# Side-chain recognition between a nanobody and a DUF4440 domain-containing protein

Target, a DUF4440 domain-containing protein: MTALSKADVIRNLFAAYLAEDRDAVEGIFAEDFRFTSPFDDRLDKATYFERCWRGSDWIAQHKLERIVIDGDTAIVTYRCVATDGKSFRNTEIMAFDGERIAAIEVYFGAAYRDGEFVPLPAG

Starting nanobody: QLQLVESGGGLVQAGGSLRLSCTASGSAGLMGWFRQGPGKEREFVASIFWNNGGTYYVDSVKGRFTISRDNAKNTLYLQMNSLKSEDTAVYYCAAYTTRKGYPHEHWGKGTRVTVSS

Predicted starting complex, target first:
């Protein structure tokens, strides 16, 4: 039996996002998972999937640019290209409980389309 | 796609009151009202966090407008009292969600409020 590294768990999470594989994402999150973003204040797991998962996928691709592991904490930066042509970078801070992710805190980066700034949250 | 439908706009005399409603097809972490007056840019009016109920208002409406919500009906309200001619605008419901790490902004089509003197 092979334990996954935290970096591998993170790569699997982002692949599951792109594949729209909710069950895989749920399995990666701890039971007491909490989600934080500029719009979300420590959502529990059920509320995360109700609010943040649903709808058609808008992500065309991800590129994980940096993964930094510091004990049970990970910091991930990535570039995303949306299906409408916007591109952006985000940073996420993740807390691990063993091989599962117990918390995610998202920091939004600016979006660009064809080299032009797209103001947030103007769309 | 999250759908937002405003209602409750109309013609009202200065000093009067109106209550705007916005029905959402699902939940969002942050919702609010914006308005666009004639020849002006769209401006923030008020917002509310869905989970903890924290509210914010632009200074020009503090004490006159109250934002509130009904979680069971997925409905956002704006109670507008002591209306002034300067409040004349199209009022838009907005909702903000984080979907797979990125902010999504959702807007209704607006409801017109006209305050006559």
């Amino acid at each position: 039996m092979t334990a996954l590294s935290k970096a591998d768990v993170i790569r699997n999470l982002f692949a599951a996002y792109l594949a729209e594989d909710r069950d895989a994402v749920e399995g990666i999150f701890a039971e007491d998972f909490r989600f934080t973003s500029p719009f979300d204040d420590r959502l529990d797991k059920a509320t995360y999937f109700e609010r943040c998962w649903r709808g058609s996928d808008w992500i065309a691709q991800h590129k994980l640019e940096r993964i930094v592991i510091d004990g049970d904490t990970a910091i991930v930066t990535y570039r995303c290209v949306a299906t409408d042509g916007k591109s952006f970078r985000n940073t996420e801070i993740m807390a691990f409980d063993g091989e599962r992710i117990a918390a995610i805190e998202v920091y939004f980066g600016a979006a660009y389309r064809d080299g032009e700034f797209v103001p947030l949250p103007a769309g | 796609q999250l759908q937002l439908v405003e209602s409750g706009g109309g013609l009202v005399q200065a000093g009067g009151s109106l209550r705007l409603s916005c029905t959402a097809s699902g939940s969002a972490g942050l919702m609010g009202w914006f308005r666009q007056g004639p020849g002006k840019e769209r401006e923030f009016v008020a917002s509310i966090f869905w989970n903890n109920g924290g509210t914010y208002y632009v200074d020009s409406v503090k004490g006159r407008f109250t934002i509130s919500r009904d979680n069971a009906k997925n409905t956002l309200y704006l109670q507008m009292n002591s209306l002034k001619s300067e409040d004349t605008a199209v009022y838009y419901c907005a909702a903000y969600t984080t979907r797979k790490g990125y902010p999504h902004e959702h807007w209704g089509k607006g409801t017109r409020v006209t305050v006559s003197s």

The site combined aromatic target residues, including Phe35, Phe39, Trp58, Phe88 and Phe108, with polar ones such as Ser37, Asp40 and Arg51. The nanobody met it mainly through residues 96 to 105 of its third complementarity-determining region (CDR3), with CDR1 and CDR2 alongside. Numbering is sequential along each chain and follows no antibody scheme.

All structures and outcomes here were predicted by computation, and none was measured in an assay. Each mutant was built on and compared with the baseline, the best design up to that point.

## 1. p.Tyr96Val/p.Thr98Met/p.Tyr102Ile

The CDR3 mutant p.Tyr96Val/p.Thr98Met/p.Tyr102Ile underperformed the starting design in silico and was set aside. It had no reliable pose, so only the old contacts offered clues. Binder Thr98 had hydrogen-bonded to target Ser37 and Asp40, while the two tyrosines had rested on aromatic surfaces. Losing the hydroxyl or either ring could have contributed.

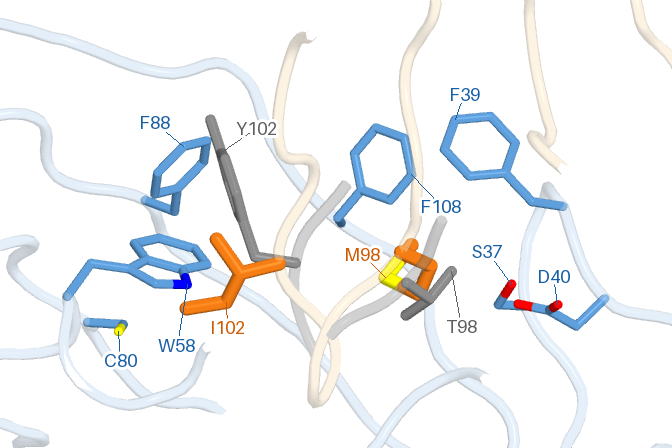
Mutations p.Thr98Met/p.Tyr102Ile, with old side chains gray and new ones orange, near target Ser37, Asp40, Trp58 and Phe88 in blue. The close-ups each come from a single predicted structure, whose polar contacts are dashed; some don't hold up in repeat predictions, and the text doesn't count them.

## 2. p.Tyr102Val

With p.Tyr102Val alone, predicted affinity was higher, and this mutant became the baseline. Valine kept the tyrosine's contacts with target Trp58 and Phe88 and added Ile59 and Cys80, suggesting that a compact, branched side chain fitted this hydrophobic patch better. Elsewhere, binder Ser27 gained a hydrogen bond to target Glu50.

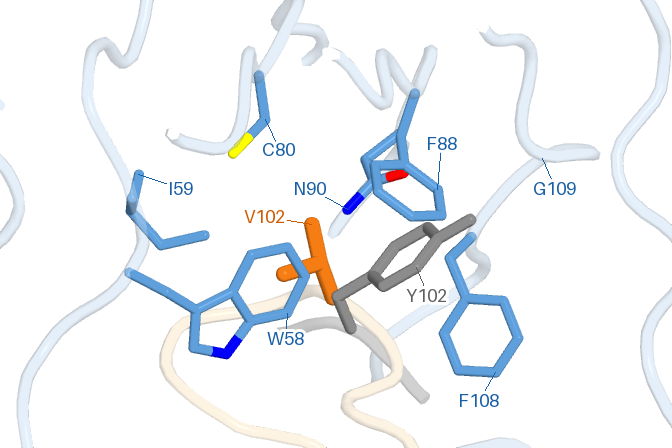
Mutation p.Tyr102Val among target Trp58, Ile59, Cys80 and Phe88.

## 3. p.Ser27Met/p.Tyr96Gly/p.Gly101Ile

For p.Ser27Met/p.Tyr96Gly/p.Gly101Ile, computed binding went down sharply, and the nanobody could not be placed with confidence. Binder Ser27 in CDR1 had hydrogen-bonded to target Glu50 and Arg51, and binder Tyr96 had covered target Phe39 and Pro121. Removing that hydroxyl and that ring were both plausible costs.

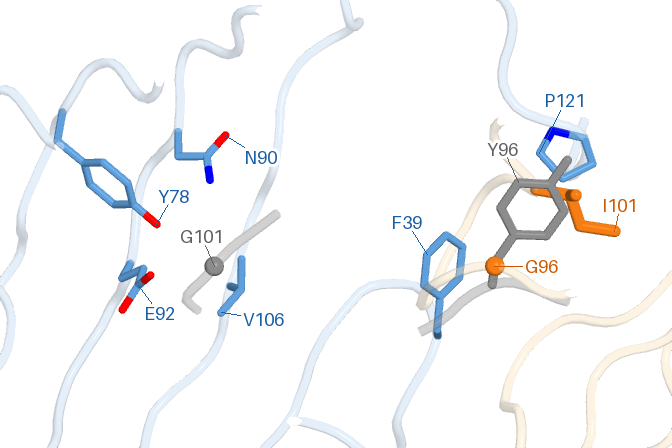
Mutations p.Tyr96Gly/p.Gly101Ile laid onto the earlier pose, beside target Phe39, Tyr78, Asn90 and Pro121.

## 4. p.Pro103Met

The single mutation p.Pro103Met was predicted to weaken binding. The CDR3 proline had nestled against target Phe39, Phe88, Phe108 and Leu120, whereas methionine retained only Phe39 and Phe108. The rigid ring probably both matched this surface and helped to shape the loop, which a flexible chain would do less well.

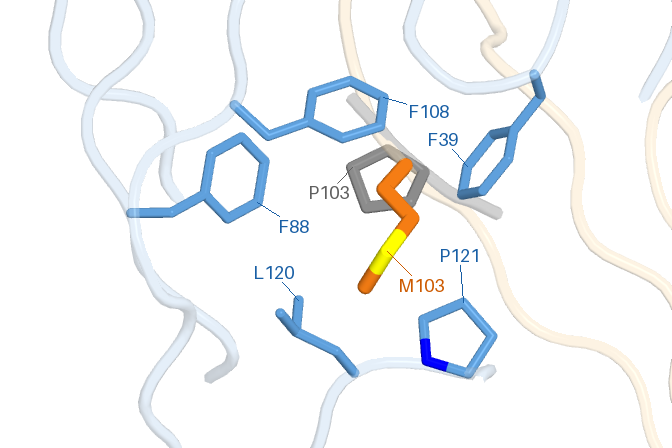
Mutation p.Pro103Met with target Phe39, Phe88, Phe108 and Leu120.

## 5. p.Ser27Gly/p.Tyr96Asn/p.Val102Ile

Mutant p.Ser27Gly/p.Tyr96Asn/p.Val102Ile had lower predicted affinity than the baseline. Each binder position gave something up: Gly27 lost the serine's hydrogen bonds, Asn96 kept target Phe39 but lost Pro121, and Ile102 no longer met target Ile59. The decline could not be assigned to any one mutation.

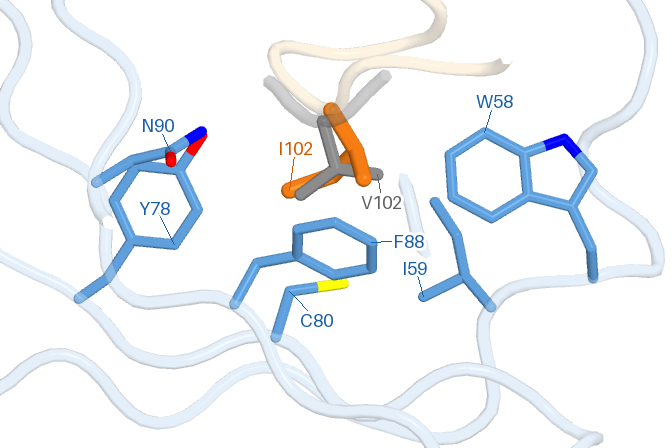
Mutation p.Val102Ile beside target Trp58, Ile59, Cys80 and Phe88.

## 6. p.Phe49Tyr/p.Arg99Leu/p.His104Leu

After p.Phe49Tyr/p.Arg99Leu/p.His104Leu, computed binding was essentially unchanged, and the baseline was retained. Binder position 49 stayed at the fringe of the site. Binder Leu99 replaced arginine's hydrogen bonds to the target backbone with packing against target Trp53 and Trp58, while Leu104 kept histidine's contact with Trp58 without its hydrogen bond. Nonpolar contact may have offset the polar losses.

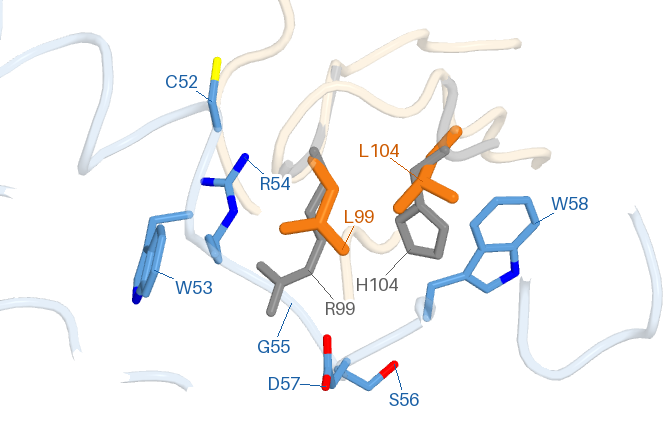
Mutations p.Arg99Leu/p.His104Leu along target Cys52 to Trp58.

## 7. p.Gly54Asn/p.Arg99Leu/p.Lys100His

The combination p.Gly54Asn/p.Arg99Leu/p.Lys100His roughly matched the baseline in silico and was not adopted. Binder position 54 made no lasting contact in either form, and Leu99 again lay against target Trp58. Binder His100 lost lysine's salt bridge to target Asp57 but kept Tyr17 and Trp53 and added Ile59, so that charge pair appeared dispensable here.

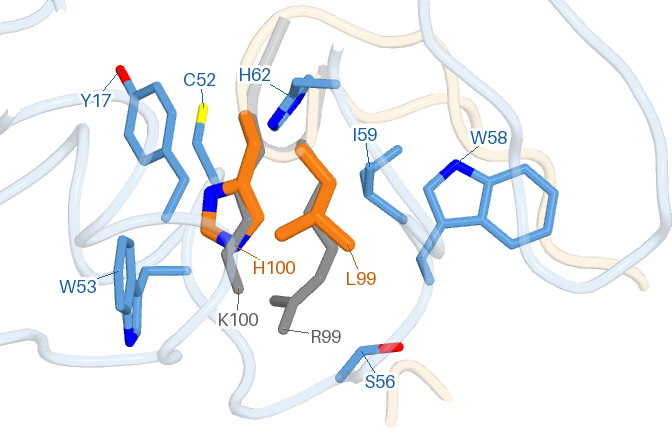
Mutations p.Arg99Leu/p.Lys100His near target Tyr17, Trp53, Trp58 and Ile59.

## 8. p.Asn51Asp/p.Tyr96Phe/p.Gly101Ile

Together, p.Asn51Asp/p.Tyr96Phe/p.Gly101Ile were predicted to strengthen binding, and all three entered the baseline. In CDR2, Asp51 formed a salt bridge with target Arg51, which the neutral asparagine had only grazed in the previous baseline. Binder Phe96 held target Phe39 and Pro121 without needing a hydroxyl. Binder Ile101 preserved the backbone hydrogen bond to target Asn90 and reached Phe14, Tyr17, Tyr78 and Glu92. Either the charge pair or the added packing might have helped.

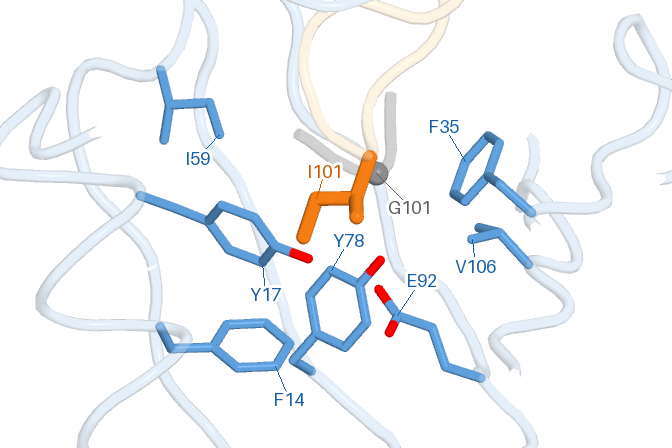
Mutation p.Gly101Ile among target Phe14, Tyr17, Tyr78 and Glu92.

## 9. p.Ala28Val/p.Arg99Gly/p.Glu105Gly

With p.Ala28Val/p.Arg99Gly/p.Glu105Gly, predicted affinity was far lower, and no dependable complex emerged. Binder Ala28 had been peripheral, but Arg99 had bonded to the backbone of target Arg54 and Ser56, and binder Glu105 had paired with target Lys86. Besides deleting those side chains, two new glycines may have loosened CDR3.

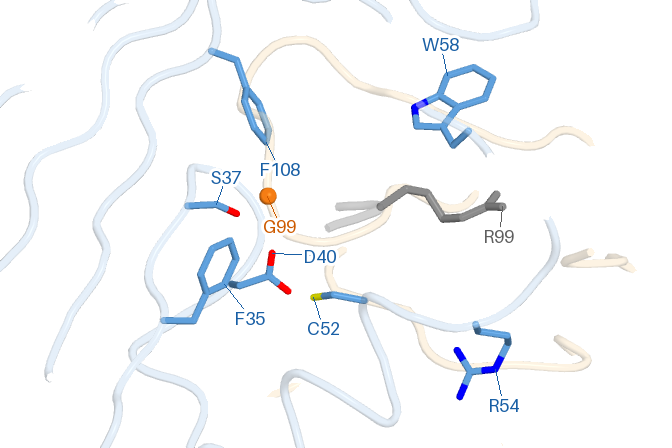
Mutation p.Arg99Gly laid onto the earlier pose, near target Cys52, Arg54 and Trp58.

## 10. p.Phe96Trp/p.Lys100Met/p.His104Phe

Mutant p.Phe96Trp/p.Lys100Met/p.His104Phe underperformed in silico. Binder Trp96 found no partners beyond those of phenylalanine. Binder Met100 gained contact with target Trp58 but lost lysine's salt bridge to Glu20, and binder Phe104 added target Asp84. Nearby, binder Arg99 lost its bonds to the target backbone, hinting that the extra hydrophobic surface came at a cost to the loop's fit.

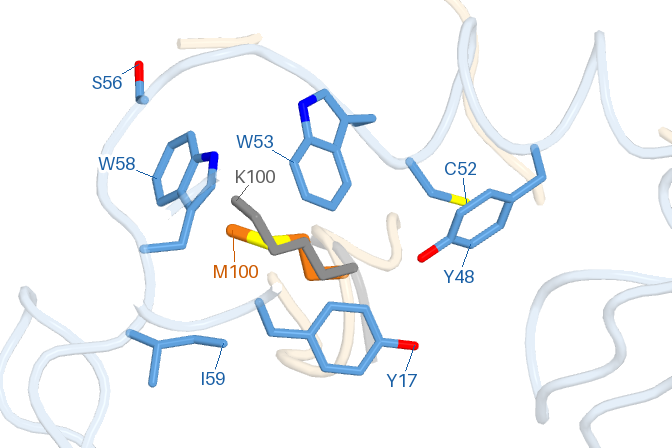
Mutation p.Lys100Met with target Tyr17, Trp53, Trp58 and Ile59.

## 11. p.Gly29Ala

When p.Gly29Ala added one methyl group to CDR1, computed binding went down steeply. Glycine had only brushed target Phe39, Asp40 and Arg51, and alanine just skimmed Arg51 and Arg54. These contacts did not explain so large a loss. The loop may have needed glycine's small size or its unusual backbone angles.

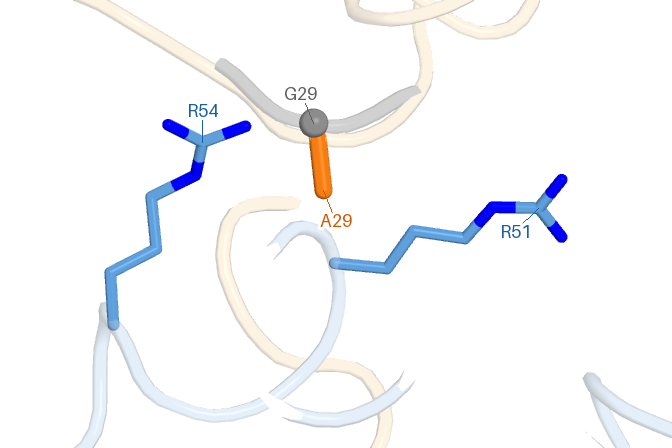
Mutation p.Gly29Ala near target Arg51 and Arg54, with the old binder laid onto the new pose.

## 12. p.Ser27Arg/p.Gly29Tyr/p.Ile101Val

The set p.Ser27Arg/p.Gly29Tyr/p.Ile101Val was predicted to weaken binding greatly and gave no trustworthy pose. It removed the serine hydroxyl that had bonded to target Glu50 and shortened the side chain facing target Tyr78. Given the preceding mutant, replacement of binder Gly29 was the likeliest cause, although it was not isolated here.

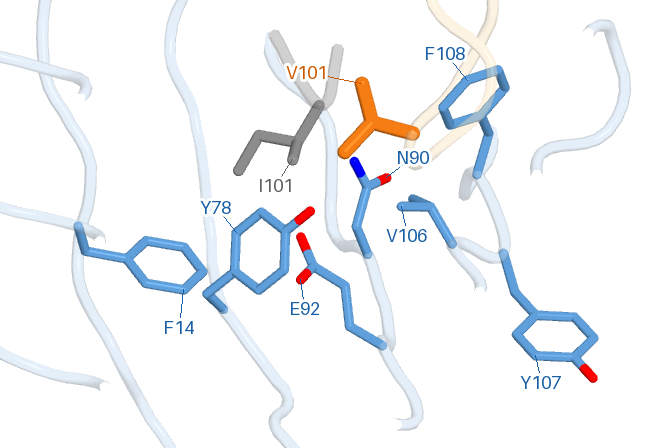
Mutation p.Ile101Val laid onto the earlier pose, among target Phe14, Tyr78, Asn90 and Glu92.

## 13. p.Phe96His/p.Arg99Phe/p.Val102Trp

For p.Phe96His/p.Arg99Phe/p.Val102Trp, predicted affinity was lower. Binder His96 offered a more polar ring to the same partners, and Phe99 spread along target Trp53 to Trp58 without arginine's hydrogen bonds. Binder Trp102 lost contact with target Trp58, consistent with the earlier preference for valine over a large ring.

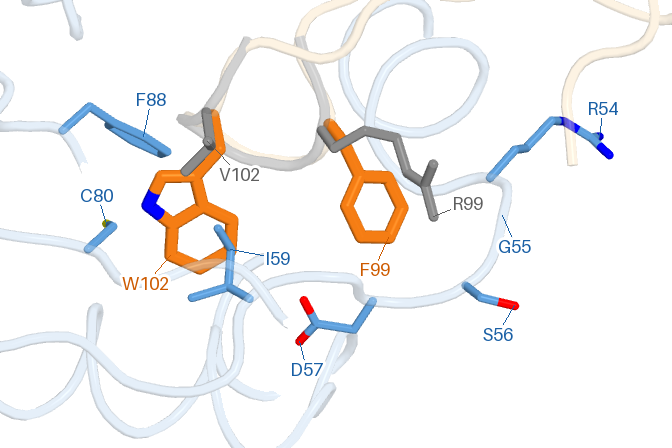
Mutations p.Arg99Phe/p.Val102Trp near target Arg54, Ser56, Ile59, Cys80 and Phe88.

## 14. p.Ile101Lys

On its own, p.Ile101Lys left computed binding about level, so isoleucine stayed. Lysine kept the contacts with target Phe14 and Tyr17 and the backbone bond to Asn90, lost Tyr78, and formed a salt bridge with Glu92. Its long, charge-tipped chain apparently suited this mixed pocket about equally well.

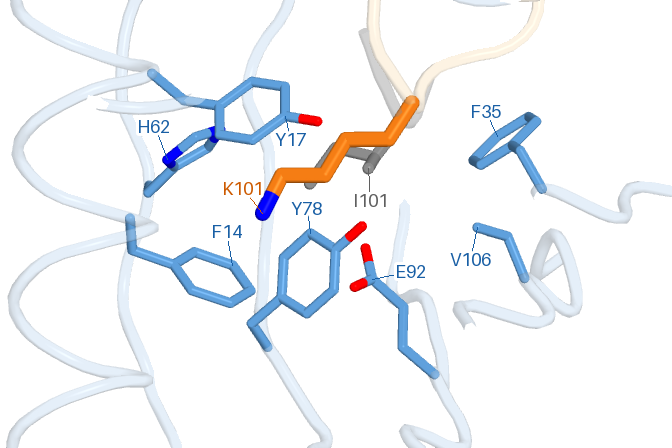
Mutation p.Ile101Lys with target Phe14, Tyr17, Tyr78 and Glu92.

## 15. p.Gly26Asp/p.Asp51Met/p.Thr98Gln

Mutant p.Gly26Asp/p.Asp51Met/p.Thr98Gln underperformed by a wide margin in silico. Binder Asp26 gained a salt bridge to target Arg54, but Met51 exchanged the one to target Arg51 for contact with Leu43. Binder Gln98 still touched target Phe35 and Phe108 yet lost the hydrogen bonds to Ser37 and Asp40, perhaps because its polar group lay too far from the backbone.

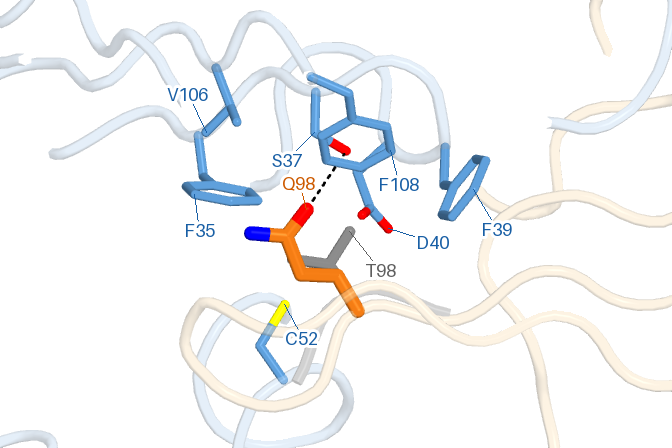
Mutation p.Thr98Gln among target Phe35, Ser37, Asp40 and Phe108.

## 16. p.Ala28Ser/p.Asp51Asn/p.Thr98Glu

With p.Ala28Ser/p.Asp51Asn/p.Thr98Glu, computed binding went far down, and the pose was too uncertain to interpret. Binder Asn51 had been compatible with earlier baselines, which cast more suspicion on Glu98. Its carboxylate replaced a hydroxyl bonded to target Asp40 and could have been repelled by that residue.

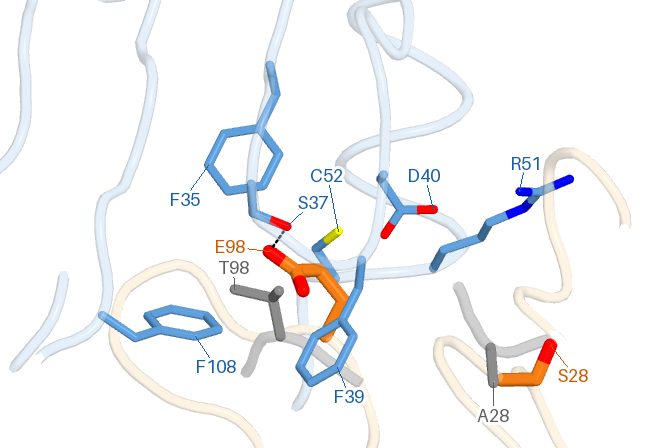
Mutations p.Ala28Ser/p.Thr98Glu near target Ser37, Asp40 and Arg51.

## 17. p.Thr98Ser/p.Ile101Gly/p.His104Ser

The combination p.Thr98Ser/p.Ile101Gly/p.His104Ser outperformed the baseline in silico and replaced it. Binder Ser98 lost target Phe108 but kept the hydrogen bonds to Ser37 and Asp40. Binder Gly101 gave up isoleucine's packing while still bonding to target Asn90, and Ser104 remained against target Trp58. The backbone of binder Val102 gained a hydrogen bond to that tryptophan. Smaller side chains may collectively have let the loop settle better.

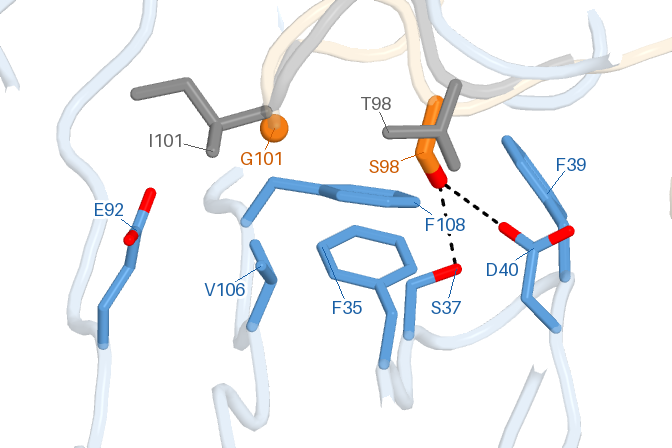
Mutations p.Thr98Ser/p.Ile101Gly with target Phe35, Ser37, Asp40 and Glu92.

## 18. p.Phe96Gly

After p.Phe96Gly, predicted affinity was much lower, and phenylalanine was kept. No credible pose was obtained without the ring, which had lain against target Phe39. The side chain probably anchored the start of CDR3, although glycine's flexibility could also have played a part.

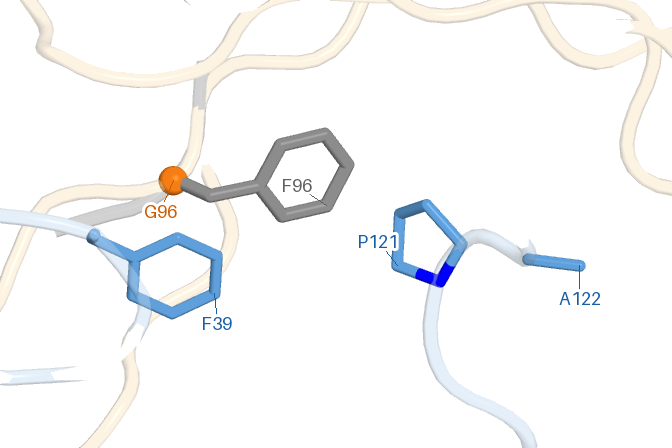
Mutation p.Phe96Gly beside target Phe39, Pro121 and Ala122.

## The resulting design

Mutant 17 was the best overall: QLQLVESGGGLVQAGGSLRLSCTASGSAGLMGWFRQGPGKEREFVASIFWDNGGTYYVDSVKGRFTISRDNAKNTLYLQMNSLKSEDTAVYYCAAFTSRKGVPSEHWGKGTRVTVSS

It differed from the start by p.Asn51Asp/p.Tyr96Phe/p.Thr98Ser/p.Tyr102Val/p.His104Ser and far outperformed it in silico. Its interface was modelled with moderate confidence.

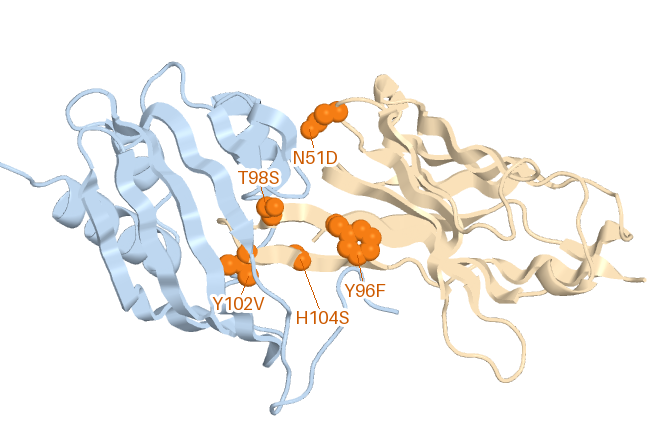
The final complex, with the target pale blue, the binder pale orange and side chains that differ from the start as orange spheres.

## What the target wanted from a binder

The predictions favored a closely fitted CDR3. Single mutations supported binder Phe96 against target Phe39, a compact Val102 against target Trp58, Ile59, Cys80 and Phe88, and a rigid Pro103 among the target's phenylalanines. They also favored keeping Gly29 in CDR1.

Evidence from combined mutations was less direct. It favored a short hydroxyl side chain at binder position 98 for target Ser37 and Asp40, aspartate at 51 opposite target Arg51, and serine at 27 beside target Glu50. Binder positions 99, 100 and 104 allowed some variation, while 101 accepted glycine, isoleucine or lysine, each with a backbone bond to target Asn90.

The predictions argued most clearly against glycine at binder position 96, a side chain at 29 and methionine at 103. More tentatively, they disfavored long or acidic side chains at 98 and large rings at 102.